# An antibody Fv against an Enterococcus FeS cluster biogenesis protein

The surface covered by this antibody was a patchwork of loops, strands and helical segments, with hydrophobic side chains lying among polar and charged ones. It belonged to an FeS cluster biogenesis domain-containing protein from Enterococcus.

Target sequence: MKLTLTPEAIEKLQTKMQKGDYILLDYEDATGPFVDSAASCQLYPSFRFLFVPGDFDQEKLAVYDHVHETPLGKVYMKSRSEMLLDEDVRVVVEPVYHALQLRSDSGILANNIEVRRINPADYEGKTNTTPGTC

Starting antibody: VH: QVQLVQSGAEVKKPGASVKVSCKASGYTFTNSYIHWVRQAPGQGLEWMGYILPKLGDTKYAQNFQDRVTMTRDTSISTAYMELSRLRSDDTAVYYCARVGLRFPRRPRLDYWGQGTTVTVSS VL: DIVMSQSPSSLSASVGDRVTITCKSSQSLFNSNYNKNFLAWYQQKPGKSPKLLIYWASSRQSGVPDRFSGSGSGTDFTLTISSLQPEDFATYYCQQTYYGITFGQGTKLEIK

Computed backbone of the complex, before any changes:
């Protein structure tokens, strides 16, 4: 899979990140360290961008096992979530609501992508979860 | 033409298991979720869970979590639902139904199988 | 779990009547990412699979007659049949898809 970001997408993402953040394109499948109880019970997983402070426990980020080099820096993903996408994926800003989307030549792959900066205190003492629990 | 064709009726004794199949045609099987819904005689619809055939991921309703297993075989475009430790109140028609994977993701079950009657009697 | 409550449980009506069925959820079904309510309506005739009528609370599925309409937002939703036809005598279910899937208990619509 190839991941590219439009200049508009880079600009929008930069407003939320801080220097030294890890950048995750996270598939909300109830795995990994950033599972919210409400999000883990959603019927269908969504994609979101997470900015994680650089001092976060790196062993907890191991589920993000694939990296893409971008002008924004390294973007980490769960490799299995890439199976839901296409070979060439673009992060774009749609013109009406200025929301982030994942697109390919086949059209919109994900809509209204949330952008969030992680507060590590909200996840202290938590272990990674696995899918199938709600 | 999107079509979901289910396996035939089954009669089981309490304590047994049943495995119902759901064969998809007329679309790319891995471009959907397959949901399972049952209906006891004279009763309403009860959601059991889903499988995402692309990855094999499942989500089960809490009432079935410890007894249901959903699987698929992508080479034959077929989803399976297995319910174990059957009780007489598991007597129902079991349906498979699909939801499209791609945007716009509409929270709707747009195509349903014909149903599979499972009777559990001593 | 989100609880779905339909009203009435059963209803008798004549051909040509306007029929209203309500559905209430224990939590809001509005999803701000999609700007939509995650509620659907289904029709089921005896011995048949359910048939989708309405999704996103108010969007009519292809092939569904105009006399079927959905409305409401948040926790309160309504299915309306503007002029009842003989083929409309069936059981109707609402469904949420916000957290898992929950169906209402159904509304049986019978000929008067």
């Amino acid at each position: 899979m190839k991941l590219t970001l439009t200049p508009e997408a880079i600009e929008k993402l930069q407003t939320k990140m801080q220097k030294g953040d890890y950048i995750l394109l996270d598939y909300e499948d109830a795995t990994g360290p950033f599972v919210d109880s409400a999000a883990s019970c959603q019927l269908y997983p969504s994609f979101r961008f997470l900015f994680v402070p650089g001092d976060f426990d790196q062993e907890k980020l191991a589920v993000y096992d694939h990296v893409h080099e971008t002008p924004l820096g390294k973007v980490y993903m769960k490799s299995r979530s890439e199976m839901l996408l296409d070979e060439d994926v673009r992060v774009v800003v749609e013109p009406v609501y200025h929301a982030l989307q994942l697109r390919s030549d086949s059209g919109i792959l994900a809509n209204n992508i949330e952008v969030r900066r992680i507060n590590p205190a909200d996840y202290e003492g938590k272990t990674n979860t696995t899918p199938g629990t709600c | 033409q999107v079509q979901l064709v289910q396996s035939g009726a089954e009669v089981k004794k309490p304590g047994a298991s049943v495995k119902v199949s759901c064969k998809a045609s007329g679309y790319t099987f891995t471009n959907s979720y397959i949901h399972w819904v049952r209906q006891a005689p004279g009763q309403g619809l009860e959601w059991m869970g889903y499988i995402l055939p692309k990855l094999g991921d499942t989500k089960y309703a809490q009432n079935f979590q410890d007894r249901v297993t959903m699987t698929r075989d992508t080479s034959i475009s077929t989803a399976y639902m297995e319910l174990s430790r059957l009780r007489s109140d598991d007597t129902a028609v079991y349906y498979c139904a699909r939801v499209g994977l791609r945007f716009p993701r509409r929270p709707r079950l747009d195509y349903w199988g014909q149903g599979t009657t499972v009777t559990v009697s001593s | 779990d989100i609880v779905m409550s339909q009203s009435p449980s059963s209803l008798s009506a004549s051909v040509g009547d306007r029929v209203t069925i309500t559905c209430k959820s224990s939590q809001s079904l509005f999803n701000s990412n999609y700007n939509k309510n995650f509620l659907a309506w289904y029709q089921q005739k005896p011995g048949k699979s359910p048939k989708l009528l309405i999704y996103w609370a108010s969007s009519r599925q292809s092939g569904v007659p105009d006399r079927f309409s959905g409305s409401g937002s948040g926790t309160d939703f309504t299915l309306t049949i503007s002029s009842l036809q003989p083929e409309d005598f069936a059981t109707y279910y609402c469904q949420q898809t916000y957290y898992g899937i929950t169906f209402g208990q159904g509304t049986k619509l019978e000929i008067k």

Every structure and outcome here was a prediction, with no affinity measurement behind it. Numbering ran sequentially along each chain rather than by an antibody scheme, and residues without a heavy-chain or light-chain label belong to the target. Each design was built from the best so far, the incumbent, and compared with it.

## Design 1

Heavy-chain R106→H with light-chain Y99→I ranked better than the start and became the incumbent. The tyrosine had rested against target C41 and Q42, whereas the isoleucine met C41 and C134. Heavy-chain position 106 made no lasting contact before or after. Neither mutation could be credited alone.

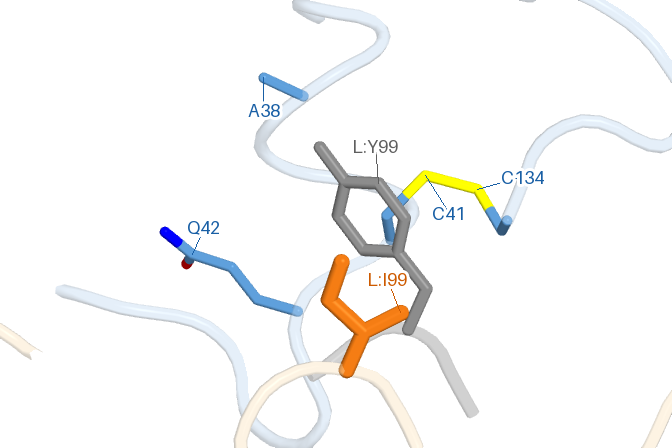
Light-chain Y99→I, old side chain gray and new one orange, with target C41, Q42 and C134 in blue. Each close-up shows one of several predicted models, with close polar atoms joined by dashes; only those that persist from model to model count as bonds in the text.

## Design 2

Heavy-chain Y50→M and R102→F were predicted to weaken binding greatly. The tyrosine had hydrogen-bonded to the backbone of target L43 and lain against L43 and Y44, while the arginine only grazed S106 and L109. The variant could not be placed reliably. Methionine lacks both ring and hydroxyl, which may have contributed.

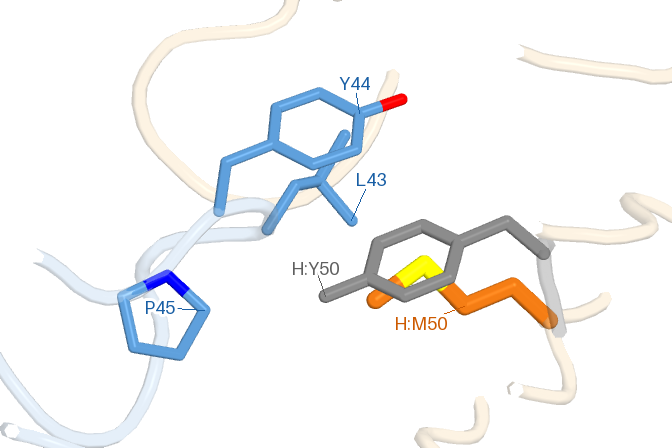
Heavy-chain Y50→M beside target L43, Y44 and P45.

## Design 3

With heavy-chain K59→I and light-chain N35→I, the antibody was less likely to bind, by the model. The lysine had touched target L43 and donated hydrogen bonds to the backbone of S40 and Q42. Its replacement, unable to make those bonds, lay against G132 and C134 in a shifted pose, and heavy-chain H35 and Y50 lost interactions with target Y44. The light-chain site gave up only a faint contact with target Y97.

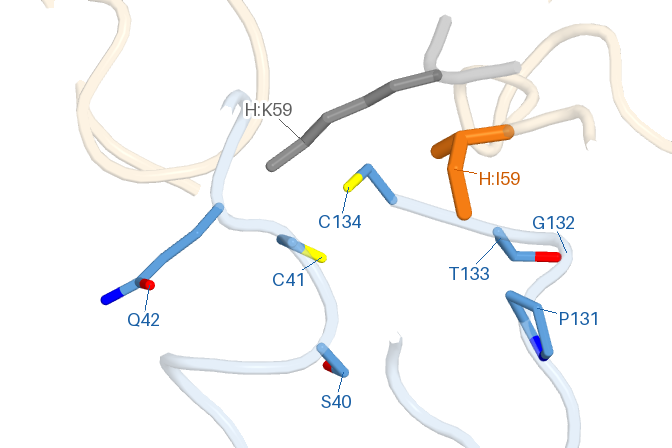
Heavy-chain K59→I with target S40, Q42, G132 and C134.

## Design 4

Heavy-chain L55→W, on its own, ranked far worse. This CDR-H2 leucine had nestled against target R80, M83 and L84, and with tryptophan no trustworthy complex emerged. The double ring was probably too bulky for that patch.

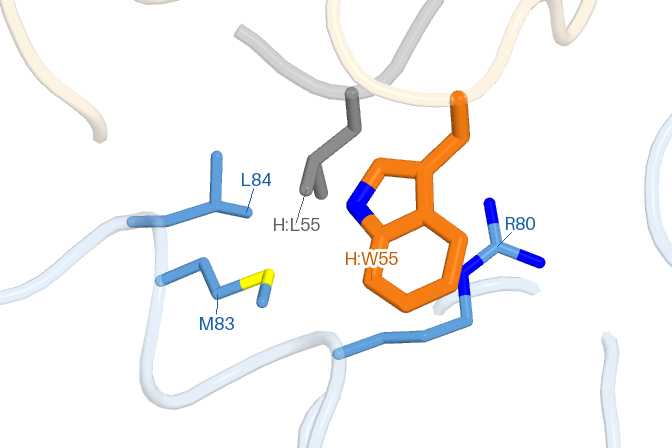
Heavy-chain L55→W near target R80, M83 and L84.

## Design 5

Light-chain G100→L, in CDR-L3, was expected to enhance affinity and was carried forward. Glycine had only brushed target C41 and L43, whereas leucine formed a backbone-to-backbone hydrogen bond with C41. Since that bond did not involve the side chain, leucine may have helped by restricting a flexible loop.

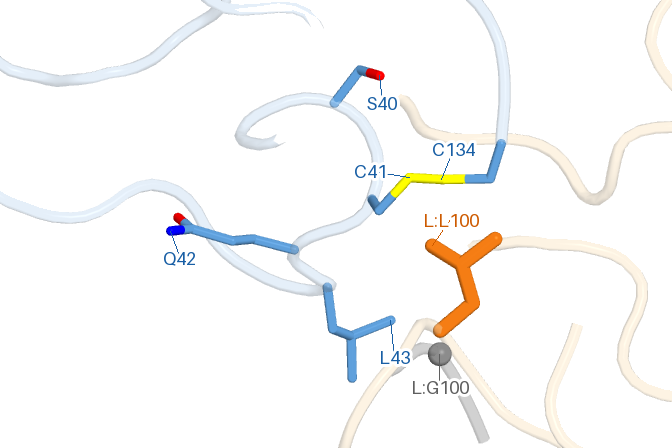
Light-chain G100→L with target C41, Q42 and L43.

## Design 6

Pairing heavy-chain Y33→I with heavy-chain R102→S made binding much less likely, by the model. In the incumbent, the tyrosine leaned on target Y44 and the arginine formed a salt bridge with D86. The variant had no dependable binding mode, and the loss of the ring, the charge or both could have been responsible.

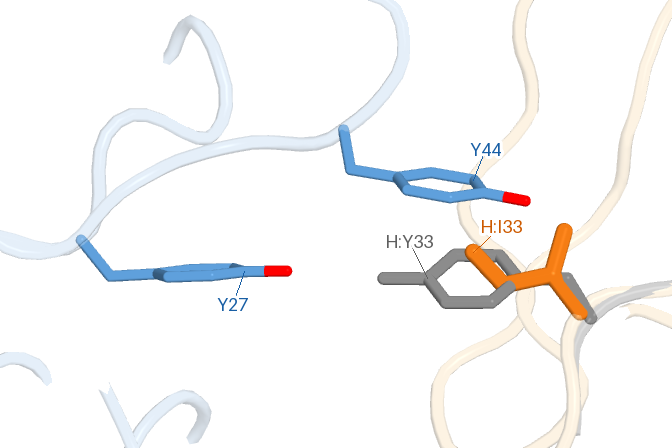
Heavy-chain Y33→I, laid onto the incumbent's pose, with target Y27 and Y44.

## Design 7

Heavy-chain V99→E was expected to reduce affinity sharply. This CDR-H3 valine had sat against target Y44, and the model could not settle on a pose for the variant. The cost of burying a carboxylate in a hydrophobic contact was a likely reason.

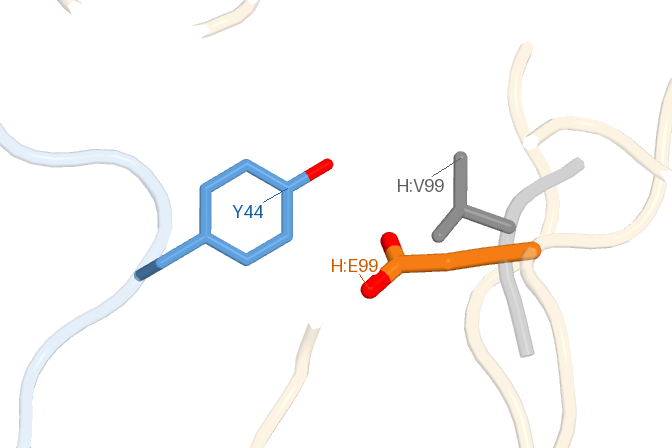
Heavy-chain V99→E next to target Y44.

## Design 8

The combination of heavy-chain L55→F and light-chain I99→L ranked far worse. Heavy-chain L55 had contacted target R80, M83 and L84, its backbone hydrogen-bonding to R80, while light-chain I99 scarcely reached C41. The new contacts were too uncertain to read. Given design 4, suspicion fell on the aromatic ring, though it was not tested alone.

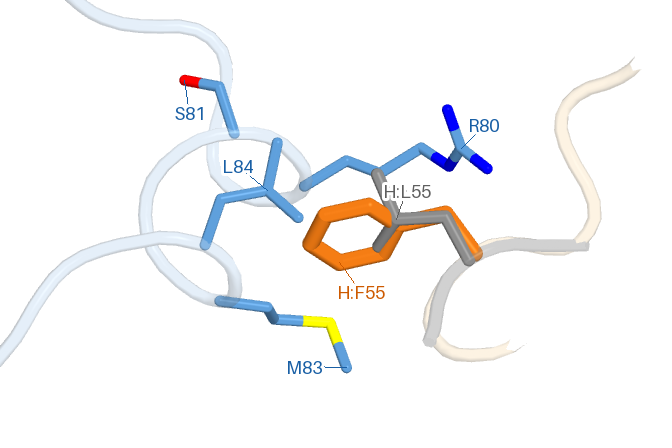
Heavy-chain L55→F, overlaid on the incumbent's pose, with target R80, M83 and L84.

## Design 9

Light-chain I99→S left predicted binding about the same, so the incumbent stayed. Isoleucine had skimmed target C41, and serine skimmed C41 and C134. In this setting, the position seemed to gain little from being hydrophobic.

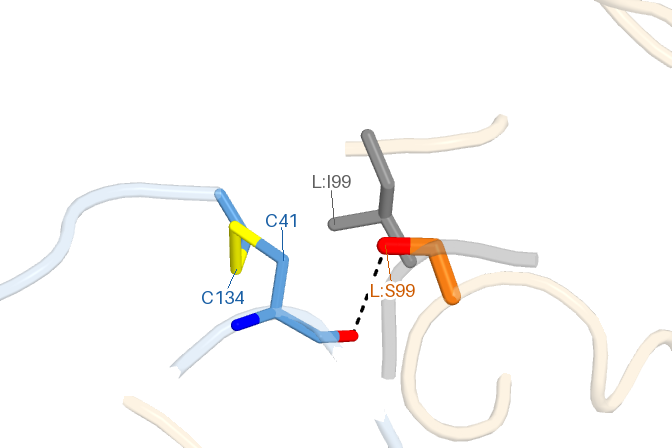
Light-chain I99→S with target C41 and C134.

## Design 10

Light-chain N33→D and I101→M were predicted to strengthen binding, and both entered the incumbent. The CDR-L1 asparagine had touched target N112 and hydrogen-bonded through its backbone to N111. Aspartate instead formed a salt bridge with R116, despite lying near the like charges of E28, D36 and E114. Methionine kept isoleucine's contact with L43.

The pose also moved. Heavy-chain N31 gained hydrogen bonds to target S106, and heavy-chain K54 a salt bridge with D86, while heavy-chain D57 lost its bridge to R80.

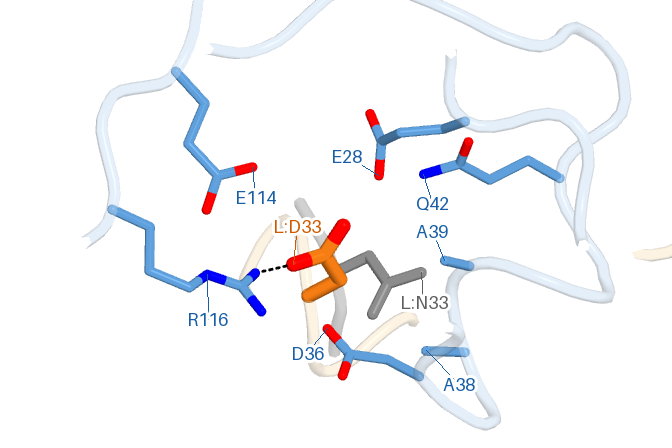
Light-chain N33→D, the old binder laid onto the new pose, with target E28, D36, E114 and R116.

## Design 11

Heavy-chain L55→Y together with heavy-chain P107→D was predicted to weaken binding severely. Leucine had covered target M83 and L84, and proline had adjoined Y44. No reliable arrangement was found for the variant. Either mutation could have done the damage, since one again put a ring in place of leucine and the other again brought an acid toward Y44.

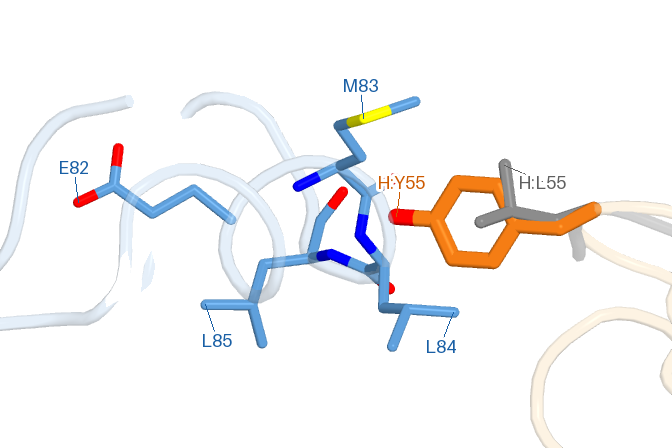
Heavy-chain L55→Y, superimposed on the incumbent's pose, with target M83 and L84.

## Design 12

Light-chain D33→N, a reversal, ranked worse. The salt bridge with target R116 gave way to contacts with N112, and as the pose shifted, the bonds from heavy-chain N31 to S106 and heavy-chain K54 to D86 disappeared. Because light-chain M101 stayed, this comparison isolated a benefit of the aspartate, which perhaps anchored the pose through R116.

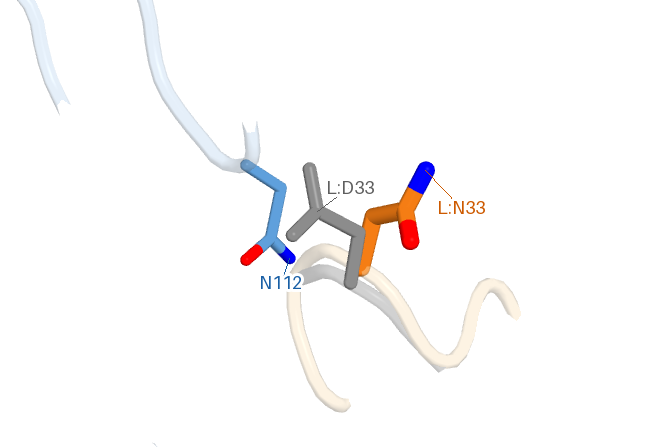
Light-chain D33→N, the old binder laid onto the new pose, with target N112.

## Design 13

Heavy-chain N31→W plus light-chain N31→V was expected to reduce affinity greatly. The heavy-chain asparagine's hydrogen bonds to target S106 were exchanged for tryptophan resting on L84, and heavy-chain K54 lost its bridge to D86. The light-chain site lost only a glancing contact with Q42. The heavy-chain mutation therefore looked the likelier cause.

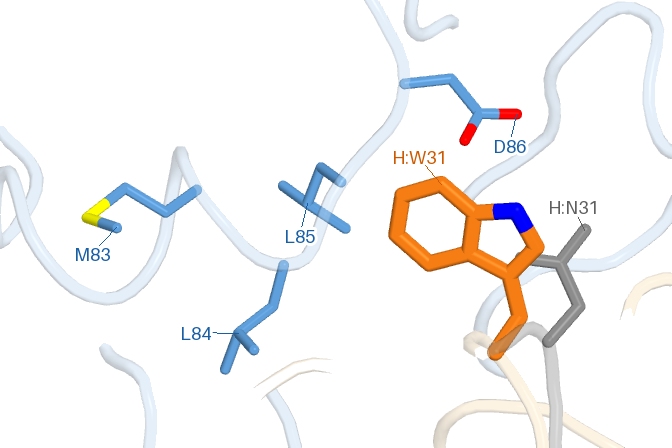
Heavy-chain N31→W, the old binder laid onto the new pose, with target M83, L84 and D86.

## Design 14

With light-chain Y98→G and M101→I, the antibody was more likely to bind, by the model, and became the incumbent. Tyrosine had hardly met target C41, glycine made no persistent contact, and isoleucine took over from methionine against L43. These local contacts did not explain the gain. Elsewhere, heavy-chain W47 regained L43 and heavy-chain K59 its hydrogen bond to Q42, although heavy-chain V99 lost its packing with Y44.

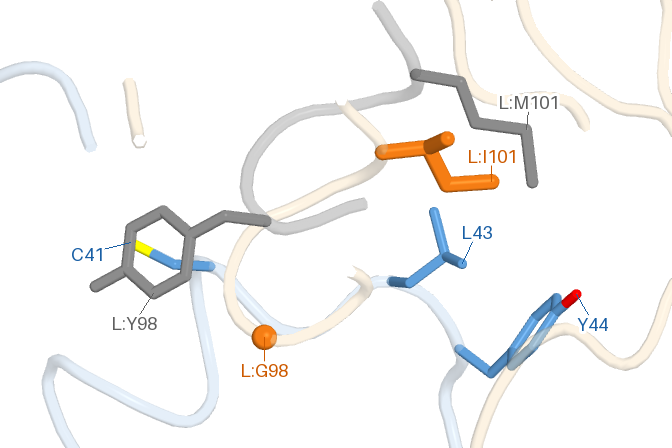
Light-chain M101→I and Y98→G with target C41, L43 and Y44.

## Design 15

Heavy-chain Y33→Q and R102→Q ranked far worse. The tyrosine had flanked target Y44, while the arginine bridged to D86, hydrogen-bonded to the L84 backbone and lay along L109. The variant's placement was uncertain. As in design 6, a ring and a positive charge vanished together, so their roles could not be separated.

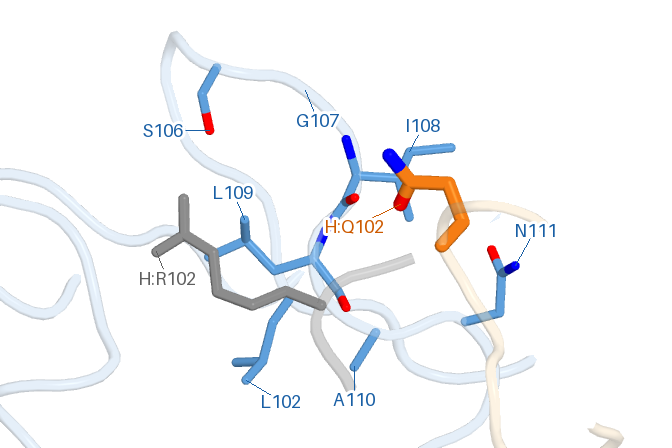
Heavy-chain R102→Q, laid onto the incumbent's pose, with target S106, I108 and L109.

## Design 16

A large loss of affinity was expected from heavy-chain Y50→G with heavy-chain F103→M. Glycine retained none of the tyrosine's hold on target L43 and Y44. Phenylalanine had fitted among Y27, F47, L84, L85, L109 and A110, sharing a backbone hydrogen bond with L109, whereas methionine merely grazed F47, L84 and L109. Both mutations plausibly left hydrophobic surface poorly covered.

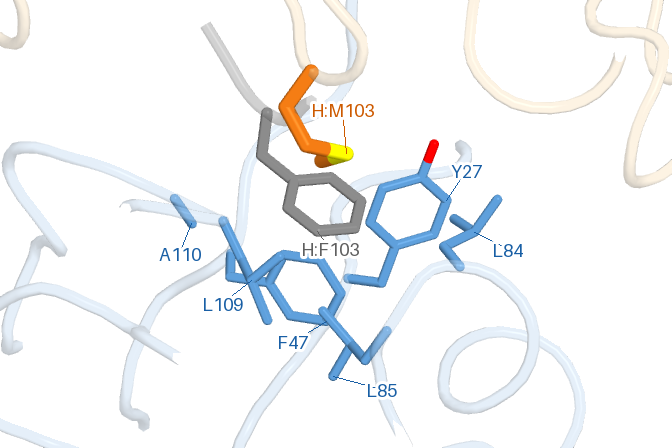
Heavy-chain F103→M among target Y27, F47, L84, L85, L109 and A110.

## What the predictions favored

Design 14 was the best overall and ranked far better than the start, with a confidently predicted interface. It carried heavy-chain R106→H and light-chain N33→D, Y98→G, Y99→I and G100→L.

Its sequence: VH: QVQLVQSGAEVKKPGASVKVSCKASGYTFTNSYIHWVRQAPGQGLEWMGYILPKLGDTKYAQNFQDRVTMTRDTSISTAYMELSRLRSDDTAVYYCARVGLRFPRHPRLDYWGQGTTVTVSS VL: DIVMSQSPSSLSASVGDRVTITCKSSQSLFNSDYNKNFLAWYQQKPGKSPKLLIYWASSRQSGVPDRFSGSGSGTDFTLTISSLQPEDFATYYCQQTGILITFGQGTKLEIK

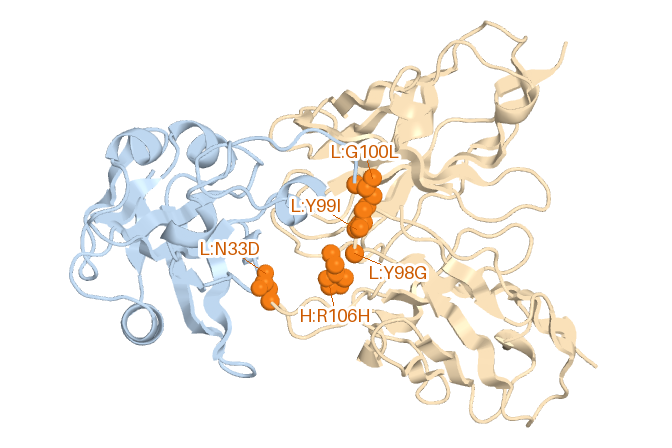
The whole final complex, target pale blue and binder pale orange, with side chains that differ from the start as orange spheres.

The modelled interface rested on two hydrophobic sites. Target L43 and Y44 were enclosed by heavy-chain Y33, H35, W47, Y50 and P107 and light-chain I101, while the cluster around target F47 and L109 received heavy-chain F103. The predictions favored keeping aromatic rings at heavy-chain 33, 50 and 103, although each was changed only alongside another mutation.

Around that core, they favored polar partners: light-chain D33 for target R116 and, on less direct evidence, heavy-chain N31 for S106, heavy-chain K59 for the Q42 backbone, and heavy-chain K54 and R102 for D86. Leucine was preferred at heavy-chain 55 and light-chain 100, while light-chain 99 accepted isoleucine or serine. The changes to avoid, by these predictions, were aromatic bulk at heavy-chain 55, acidic side chains beside target Y44, and removal of the rings that covered the hydrophobic core.